# Substitutions in a nanobody designed against a Sulfurimonas protein

The target was an N-terminal domain-containing protein from Sulfurimonas sp.

Target sequence, possibly a single domain of the protein: MQTQNNNTTEQRHYRKTVIELYTEAVDKVTSSRLSAQQVSASGNNFTGLNNNILANAQKELGYKSNVWFTEKQMQEQNLVQIDEDNYGVILFSTYLKDIEGTNRKEKALRFYKVFNKDALETIPL

Starting nanobody, numbered sequentially rather than by an antibody scheme: QVQLVESGGGLVQAGGSLRLSCAASGSISDDASVGWYRQAPGKQRELVAAIFGPDGIYYADSVKGRFTLSRDNAKNTVYLQMNSLKPEDTAVYYCNVPDEGFYWGQGTQVTVSS

This is the structural model for those sequences.
């Protein structure tokens, strides 16, 4: 999975750290307890927190599809958001991050966006 | 359904130590995310320490170097070793396993006196 690890435009809309976003997501899915299975555009099941973030978003936003696309997958299939102001749903993953002042690495949290199939349309040709 | 029970809280003097436990009643995946949160009176709940997936570890800046998170998957238990405690660490501490059905325990009170 690929992320936009230095995209400051995304953070402009949120003005929050990845940990703040993670904590908010945990609180929200804990309150709703929704867990309906969600699927990536590549056909893989989402699991754990990410699945339940999407189950909650599906219900809240009224989507009928349980299929979600990353920005990369949208580009590969010539898809764009129907609504330009749809900033997607934030999911979480880990990556290896250099420990400052050493040559060692640690796992760190990052976020990335996915978009529901119902929120997407094919780019006109 | 998984139930979580926090234990190990109590009253301790500043500079002291406590070890919190979070025991789960059901199976938890070895790569599940697990977190310790705390909530002081009148404040929002904050993430203190977490394991993200199988081996990503996070500590809030306010506790880094003093708190150590560990997991015993065979016992379905997560521990938070809290050393060099400060009055600012006073809060109810909660564990959470969001990947496994979004469970919170009832919390365990930690009170650090001057």
């Amino acid at each position: 999975m690929q992320t936009q690890n230095n995209n400051t435009t995304e953070q402009r809309h949120y003005r929050k750290t990845v940990i703040e976003l993670y904590t908010e997501a945990v609180d929200k899915v804990t309150s709703s307890r929704l867990s309906a299975q969600q699927v990536s555009a590549s056909g893989n099941n989402f699991t754990g927190l990410n699945n339940n973030i999407l189950a909650n978003a599906q219900k809240e936003l009224g989507y009928k599809s349980n299929v979600w696309f990353t920005e990369k997958q949208m580009q590969e299939q010539n898809l764009v958001q129907i609504d330009e102001d749809n900033y997607g749903v934030i999911l979480f993953s880990t990556y290896l991050k250099d420990i400052e002042g050493t040559n060692r690495k640690e796992k760190a949290l990052r976020f990335y966006k996915v978009f529901n199939k119902d929120a997407l349309e094919t780019i006109p040709l | 359904q998984v139930q979580l029970v926090e234990s190990g809280g109590g009253l301790v003097q500043a500079g002291g130590s406590l070890r919190l436990s979070c025991a789960a009643s059901g199976s938890i995946s070895d790569d599940a995310s697990v977190g310790w949160y705390r909530q002081a009176p009148g404040k929002q709940r904050e993430l203190v320490a977490a394991i993200f997936g199988p081996d990503g570890i996070y500590y809030a800046d306010s506790v880094k170097g003093r708190f150590t998170l560990s997991r015993d998957n065979a016992k379905n238990t997560v521990y938070l070793q809290m050393n060099s405690l400060k009055p600012e660490d006073t809060a109810v501490y909660y564990c959470n396993v969001p990947d496994e059905g979004f469970y919170w325990g009832q919390g365990t009170q930690v009170t650090v006196s001057s």

All structures and binding changes described here were computed predictions, and none was measured.

## 1. Pro98Gly

The Pro98Gly variant of the binder was predicted to lose affinity. Neither the starting design nor this CDR3 mutant could be placed reliably on the target, so no contacts could explain the difference. The starting design remained the running best.

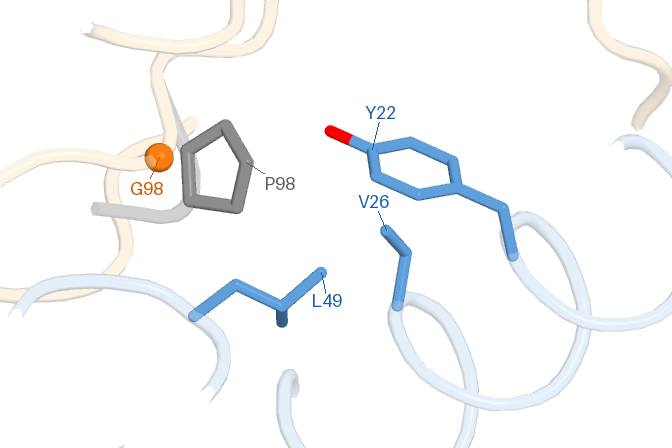
Pro98Gly near target Tyr22, Val26 and Leu49, with the old side chain in gray, the new in orange and target residues in blue. In every panel, a dashed line is a polar contact in that particular model; the description keeps to bonds found in a majority of the models.

## 2. Pro98Asp

Bearing the Pro98Asp substitution, the binder was predicted to bind much more strongly. A well-defined complex emerged, in which Asp98 lay against target Leu49 and hydrogen-bonded to its backbone. A carboxylate is a good acceptor for a backbone amide, and this bond plausibly anchored CDR3. The mutant became the running best.

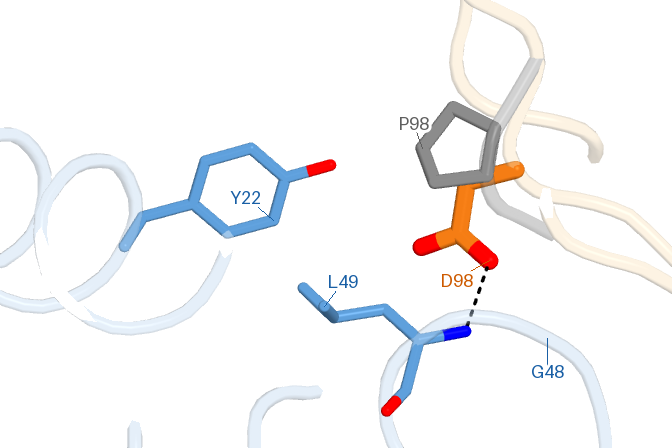
Pro98Asp with target Tyr22, Gly48 and Leu49, the old binder overlaid on the new pose.

## 3. Phe102Ile

Versus the running best, Phe102Ile bound far worse in the prediction. In CDR3, Phe102 had rested on a nonpolar patch formed by target Val26, Val29, Gly48 and Leu49, whereas the mutant had no dependable binding mode. Isoleucine is also hydrophobic, but its shorter, branched side chain probably could not replace the flat ring. Phe102 was retained.

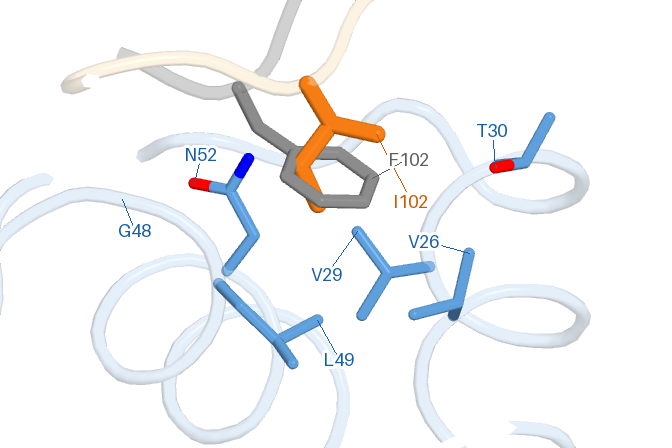
Phe102Ile with target residues including Val26, Val29, Gly48 and Leu49.

## 4. Phe102Tyr

Phe102Tyr was evaluated for its effect on binding, and the computed verdict was strongly unfavorable. Although the aromatic ring was preserved, the placement on target Val26, Val29, Gly48 and Leu49 was no longer reliable. The added hydroxyl may have lacked room or a polar partner there. The substitution was discarded.

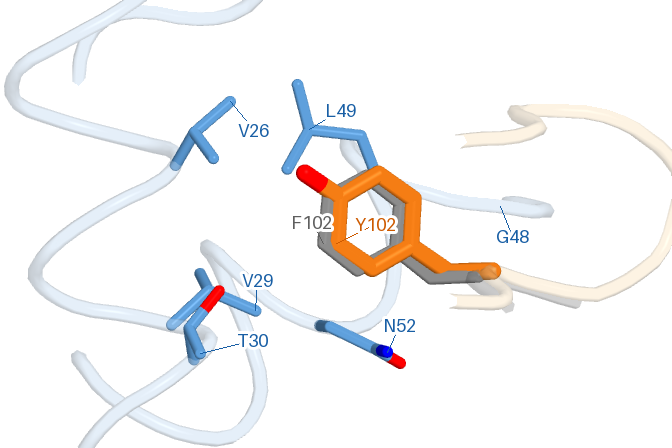
Phe102Tyr beside target Val26, Val29, Gly48 and Leu49.

## 5. Phe102Leu

With Phe102Leu, the binder was expected to grip the target far less well. Leu102 still touched target Gly48 and Leu49, but no longer reached Val26 and Val29 on the helix. This suggested that the phenyl ring was valuable because it spanned the whole patch. The running best was unchanged.

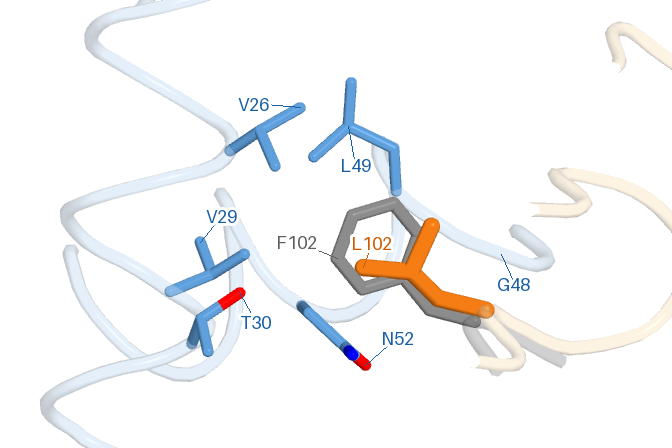
Phe102Leu among target Val26, Val29, Gly48 and Leu49.

## 6. Tyr58Val

The Tyr58Val variant suffered a large predicted loss of affinity. At this CDR2 position, both tyrosine and valine lay against Ile19 on the target helix, so the contacts did not account for the loss. Tyr58 was kept.

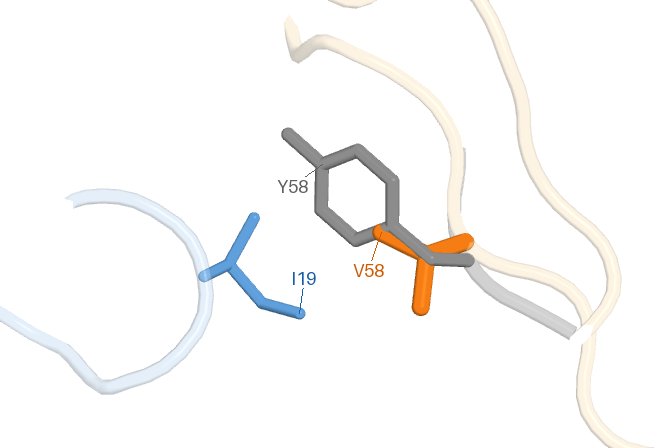
Tyr58Val next to target Ile19.

## 7. Phe102His

Carrying Phe102His, the binder was modelled as binding much less strongly. The packing on target Val26, Val29, Gly48 and Leu49 gave way to an uncertain placement. Histidine is flat but smaller and more polar than phenylalanine, which probably suited this nonpolar surface poorly. It was not adopted.

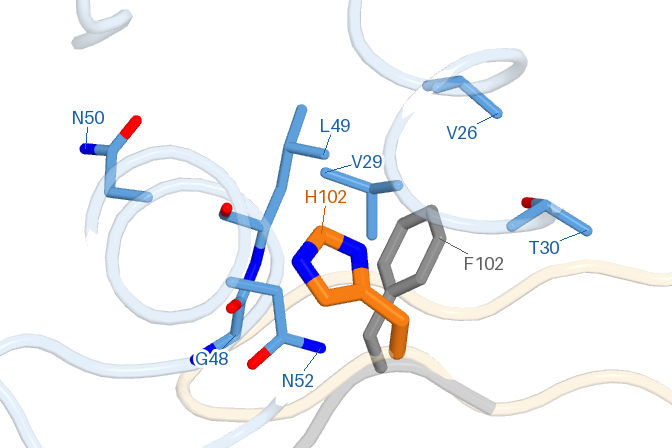
Phe102His overlaid on the earlier design's pose, near target Val26, Val29, Gly48 and Leu49.

## 8. Gly56Leu

Compared with the running best, Gly56Leu was predicted to bind better. Gly56 in CDR2 had formed a main-chain hydrogen bond with target Lys107, whereas Leu56 lay along the strand comprising Lys107, Ala108 and Leu109. Binder Asp55 also came to rest against Lys107, while binder Asp31 lost its salt bridge to that lysine. The newly buried nonpolar surface apparently outweighed the lost polar interactions, and the mutant became the running best.

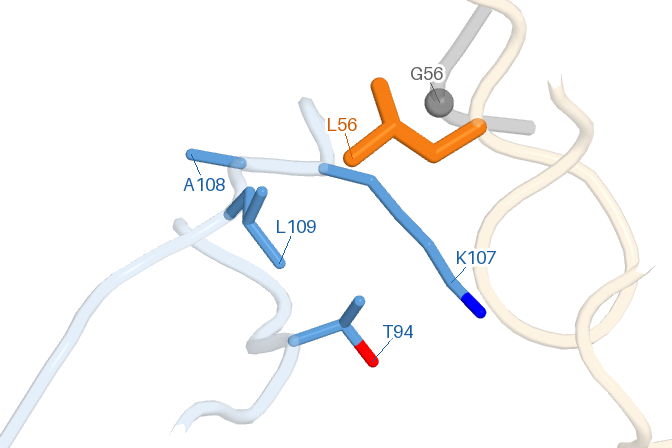
Gly56Leu with target Thr94, Lys107, Ala108 and Leu109.

## 9. Ser33Asn, Pro54Gly and Glu100Lys

Ser33Asn, Pro54Gly and Glu100Lys were evaluated together, and their predicted effect was favorable. In CDR1, Asn33 hydrogen-bonded to target Tyr22, where serine had made no lasting contact. In CDR2, Gly54 gave up the proline's marginal contact with target Lys107, while neighboring Gly53 gained a backbone hydrogen bond to it. In CDR3, Lys100 preserved the glutamate's main-chain bond with target Gly48, and Asp98 gained a hydrogen bond to Tyr22.

The richer hydrogen bonding may have produced the improvement, but no single substitution could be credited. All three were carried forward.

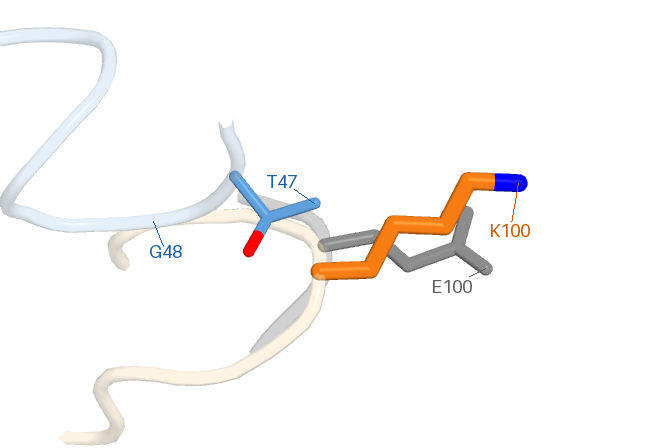
Glu100Lys near target Thr47 and Gly48.

## 10. Leu56Phe

With Leu56Phe, the binder's computed grip on the target was about the same. Phe56 kept the contact with target Leu109 but not those with Lys107 and Ala108. Hydrophobic contact with Leu109, common to both side chains, may therefore have been the part that mattered. Leu56 stayed in the running best.

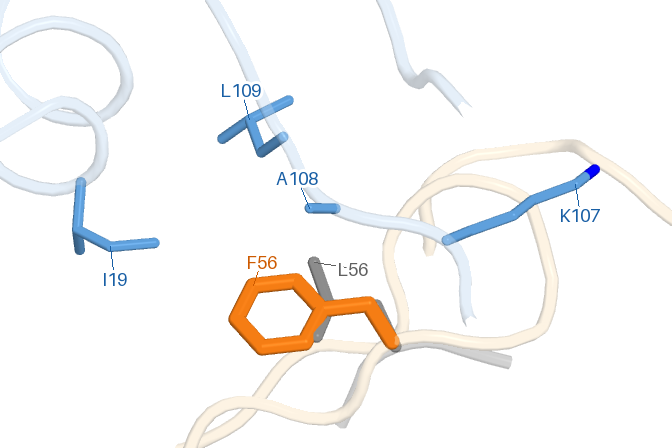
Leu56Phe with target Ile19, Lys107, Ala108 and Leu109.

## 11. Tyr58Ala

The Tyr58Ala variant roughly kept its predicted affinity, although alanine only grazed target Ile19, on which tyrosine had packed. The ring thus seemed dispensable in this design. Valine had been tested in an earlier background, and its poor showing could not be put down simply to small size. Tyr58 was retained.

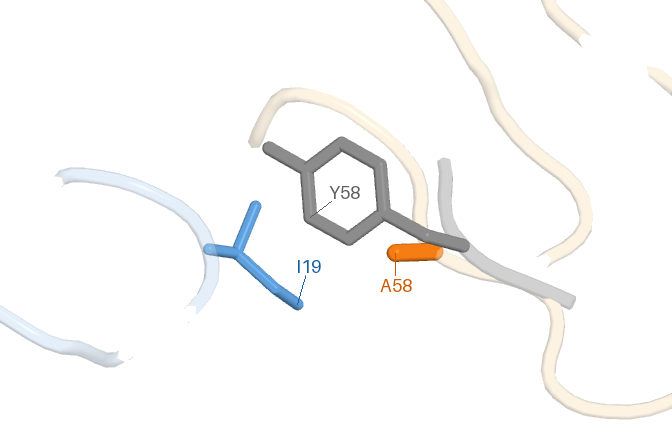
Tyr58Ala beside target Ile19.

## 12. Phe52Met, Gly101Glu and Phe102Val

Bearing Phe52Met, Gly101Glu and Phe102Val, the binder was predicted to bind far less strongly, and its position on the target became uncertain. Previously, Phe52 in CDR2 had packed on target Ile19, Tyr22 and Leu109, Gly101 had brushed Gly48, and Phe102 had covered its nonpolar patch. Losing Phe102 may have been enough, given the single mutants, but the contributions could not be separated. None was kept.

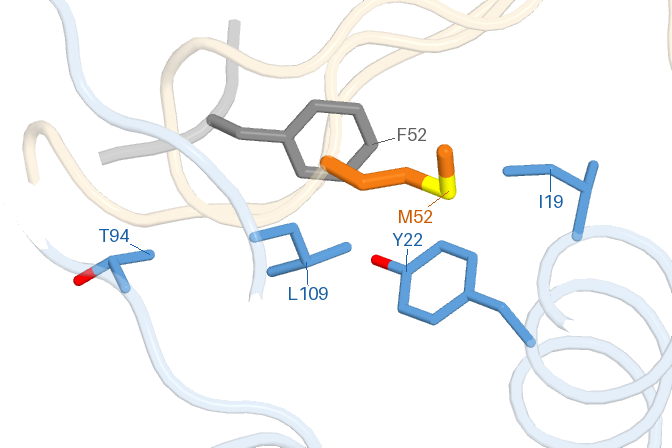
Phe52Met with target Ile19, Tyr22, Thr94 and Leu109.

## 13. Asp31Asn, Gly101Arg and Phe102Pro

Against the running best, the mutant combining Asp31Asn, Gly101Arg and Phe102Pro was computed to bind far worse, with no reliable complex. Binder Asp31 had by then made no persistent contact, and Gly101 only a faint one with target Gly48. Proline removes the aromatic ring and restricts the backbone, making Phe102Pro a plausible but unproven cause. The set was discarded.

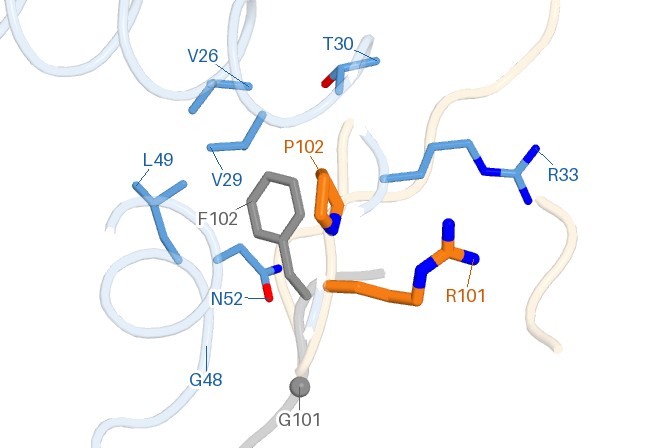
Phe102Pro and Gly101Arg near target Val26, Val29, Arg33, Gly48 and Leu49.

## 14. Phe52Trp

When Phe52Trp was evaluated, the predicted effect was neutral. Like phenylalanine, tryptophan packed on target Ile19, Tyr22 and Leu109, and it added a hydrogen bond to Tyr22. However, binder Asn33 and Asp98 lost their own bonds to that tyrosine. New packing appeared between binder Leu47 and target Thr23, and between binder Asp98 and target Gly48. These gains and losses seemed to cancel, and Phe52 was kept.

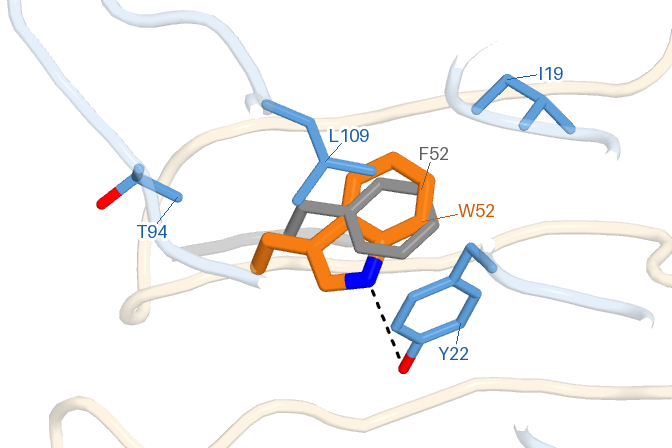
Phe52Trp among target Ile19, Tyr22, Thr94 and Leu109.

## 15. Asp99Gly

With Asp99Gly, the binder was expected to hold the target about as well as before. Both residues at this CDR3 position bonded to target Gly48 from backbone to backbone, an interaction that does not require a side chain. The running best retained Asp99.

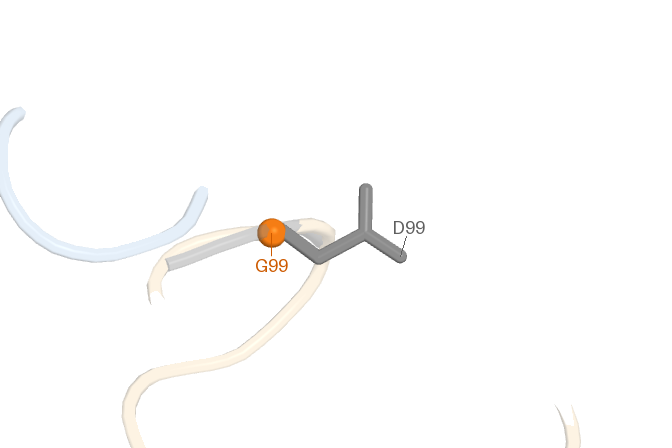
Asp99Gly, with no target residue close enough to be drawn.

## 16. Tyr58Trp

The Tyr58Trp variant showed essentially unchanged affinity in the prediction. Tryptophan rested on target Ile19 as tyrosine had, and framework Leu47 of the binder gained contact with target Thr23. Together with the alanine mutant, this suggested that bulk at position 58 offered little benefit. The substitution was not carried forward.

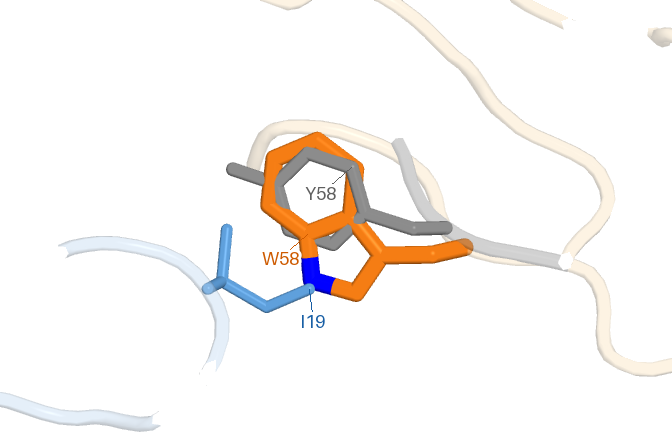
Tyr58Trp alongside target Ile19.

## 17. Leu56Gln, Asp99Lys and Phe102Glu

Carrying Leu56Gln, Asp99Lys and Phe102Glu, the binder was predicted to bind much more weakly, and it could not be positioned with confidence. Leu56 had lain along target Lys107 to Leu109, Asp99 had bonded to the Gly48 backbone, and Phe102 had covered Val26, Val29, Gly48 and Leu49. Placing polar or charged groups at both hydrophobic sites was probably costly, although no substitution was isolated. All were rejected.

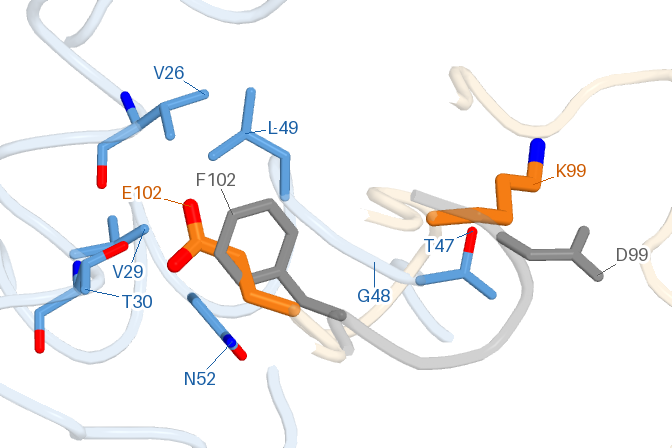
Phe102Glu and Asp99Lys overlaid on the earlier design's pose, near target Val26, Val29, Thr47, Gly48 and Leu49.

## 18. Asp98Ala

Relative to the running best, Asp98Ala bound far worse in the model. Asp98 had packed on target Leu49 and hydrogen-bonded to its backbone and to Tyr22, whereas alanine made only glancing contact with Gly48 and Leu49. Proline and glycine likewise lack a side-chain acceptor, which supported the inference that the carboxylate anchored the loop. Asp98 was retained.

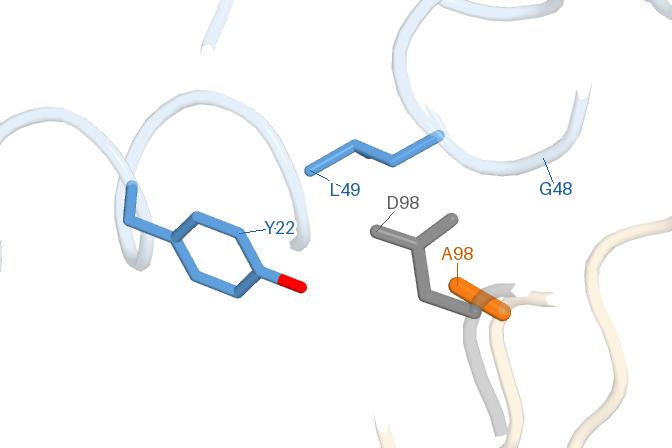
Asp98Ala with target Tyr22, Gly48 and Leu49.

## 19. Lys100Leu

Lys100Leu was assessed for its effect on binding, and the computed result was neutral. Leucine preserved the main-chain bond with target Gly48 and added packing on target Thr47, without evident benefit. Glutamate, lysine and leucine had all supported that bond, suggesting that this position acted mainly through its backbone. Lys100 was kept.

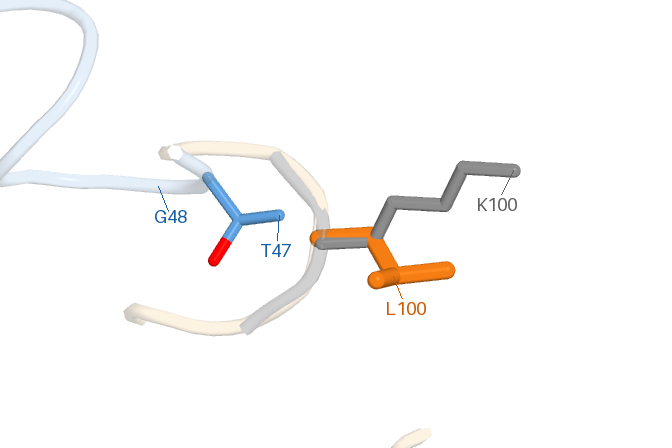
Lys100Leu beside target Thr47 and Gly48.

## The overall best design and the target's preferences

The best design was mutant 9, which differed from the start by Ser33Asn, Pro54Gly, Gly56Leu, Pro98Asp and Glu100Lys. It was predicted to bind far better than the starting nanobody, through a confidently modelled interface.

Final sequence: QVQLVESGGGLVQAGGSLRLSCAASGSISDDANVGWYRQAPGKQRELVAAIFGGDLIYYADSVKGRFTLSRDNAKNTVYLQMNSLKPEDTAVYYCNVDDKGFYWGQGTQVTVSS

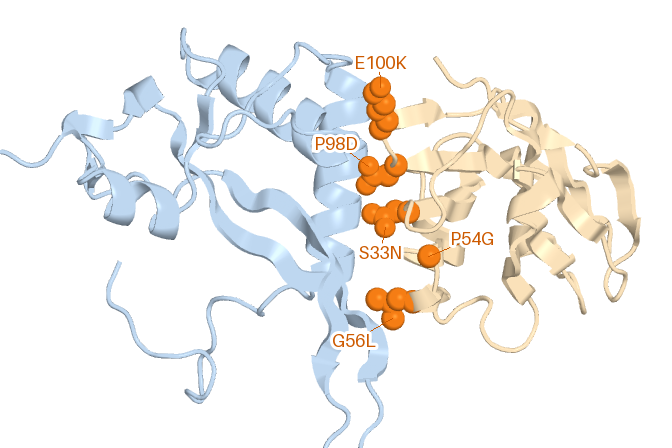
The whole final complex, with the target in pale blue, the binder in pale orange and side chains that differ from the start as orange spheres.

The predictions favored, above all, two residues in CDR3. Position 98 called for aspartate, which accepted hydrogen bonds at target Tyr22 and the Leu49 backbone. Position 102 called for phenylalanine, whose nonpolar ring spanned target Val26, Val29, Gly48 and Leu49. Between them, positions 99 and 100 engaged Gly48 through the main chain and tolerated quite different side chains.

In CDR2, the predictions favored a hydrophobic residue at 56, leucine or phenylalanine, against target Leu109. Either phenylalanine or tryptophan served at 52, against Ile19, Tyr22 and Leu109. Other binder contacts were not tested individually: Asn33 bonded to Tyr22, the Gly53 backbone bonded to Lys107, and Asp55 formed a salt bridge with Lys107. From the framework, Tyr37 and Trp104 packed on target Val26, and Trp104 also packed against and hydrogen-bonded to Thr30.

The predictions argued against proline, glycine or alanine at 98, and against every replacement tried for Phe102, even the closely related tyrosine. Valine at 58 was also disfavored in the one background tested, for reasons the contacts left unexplained. Larger rings at 52, 56 and 58 were tolerated but brought no predicted gain.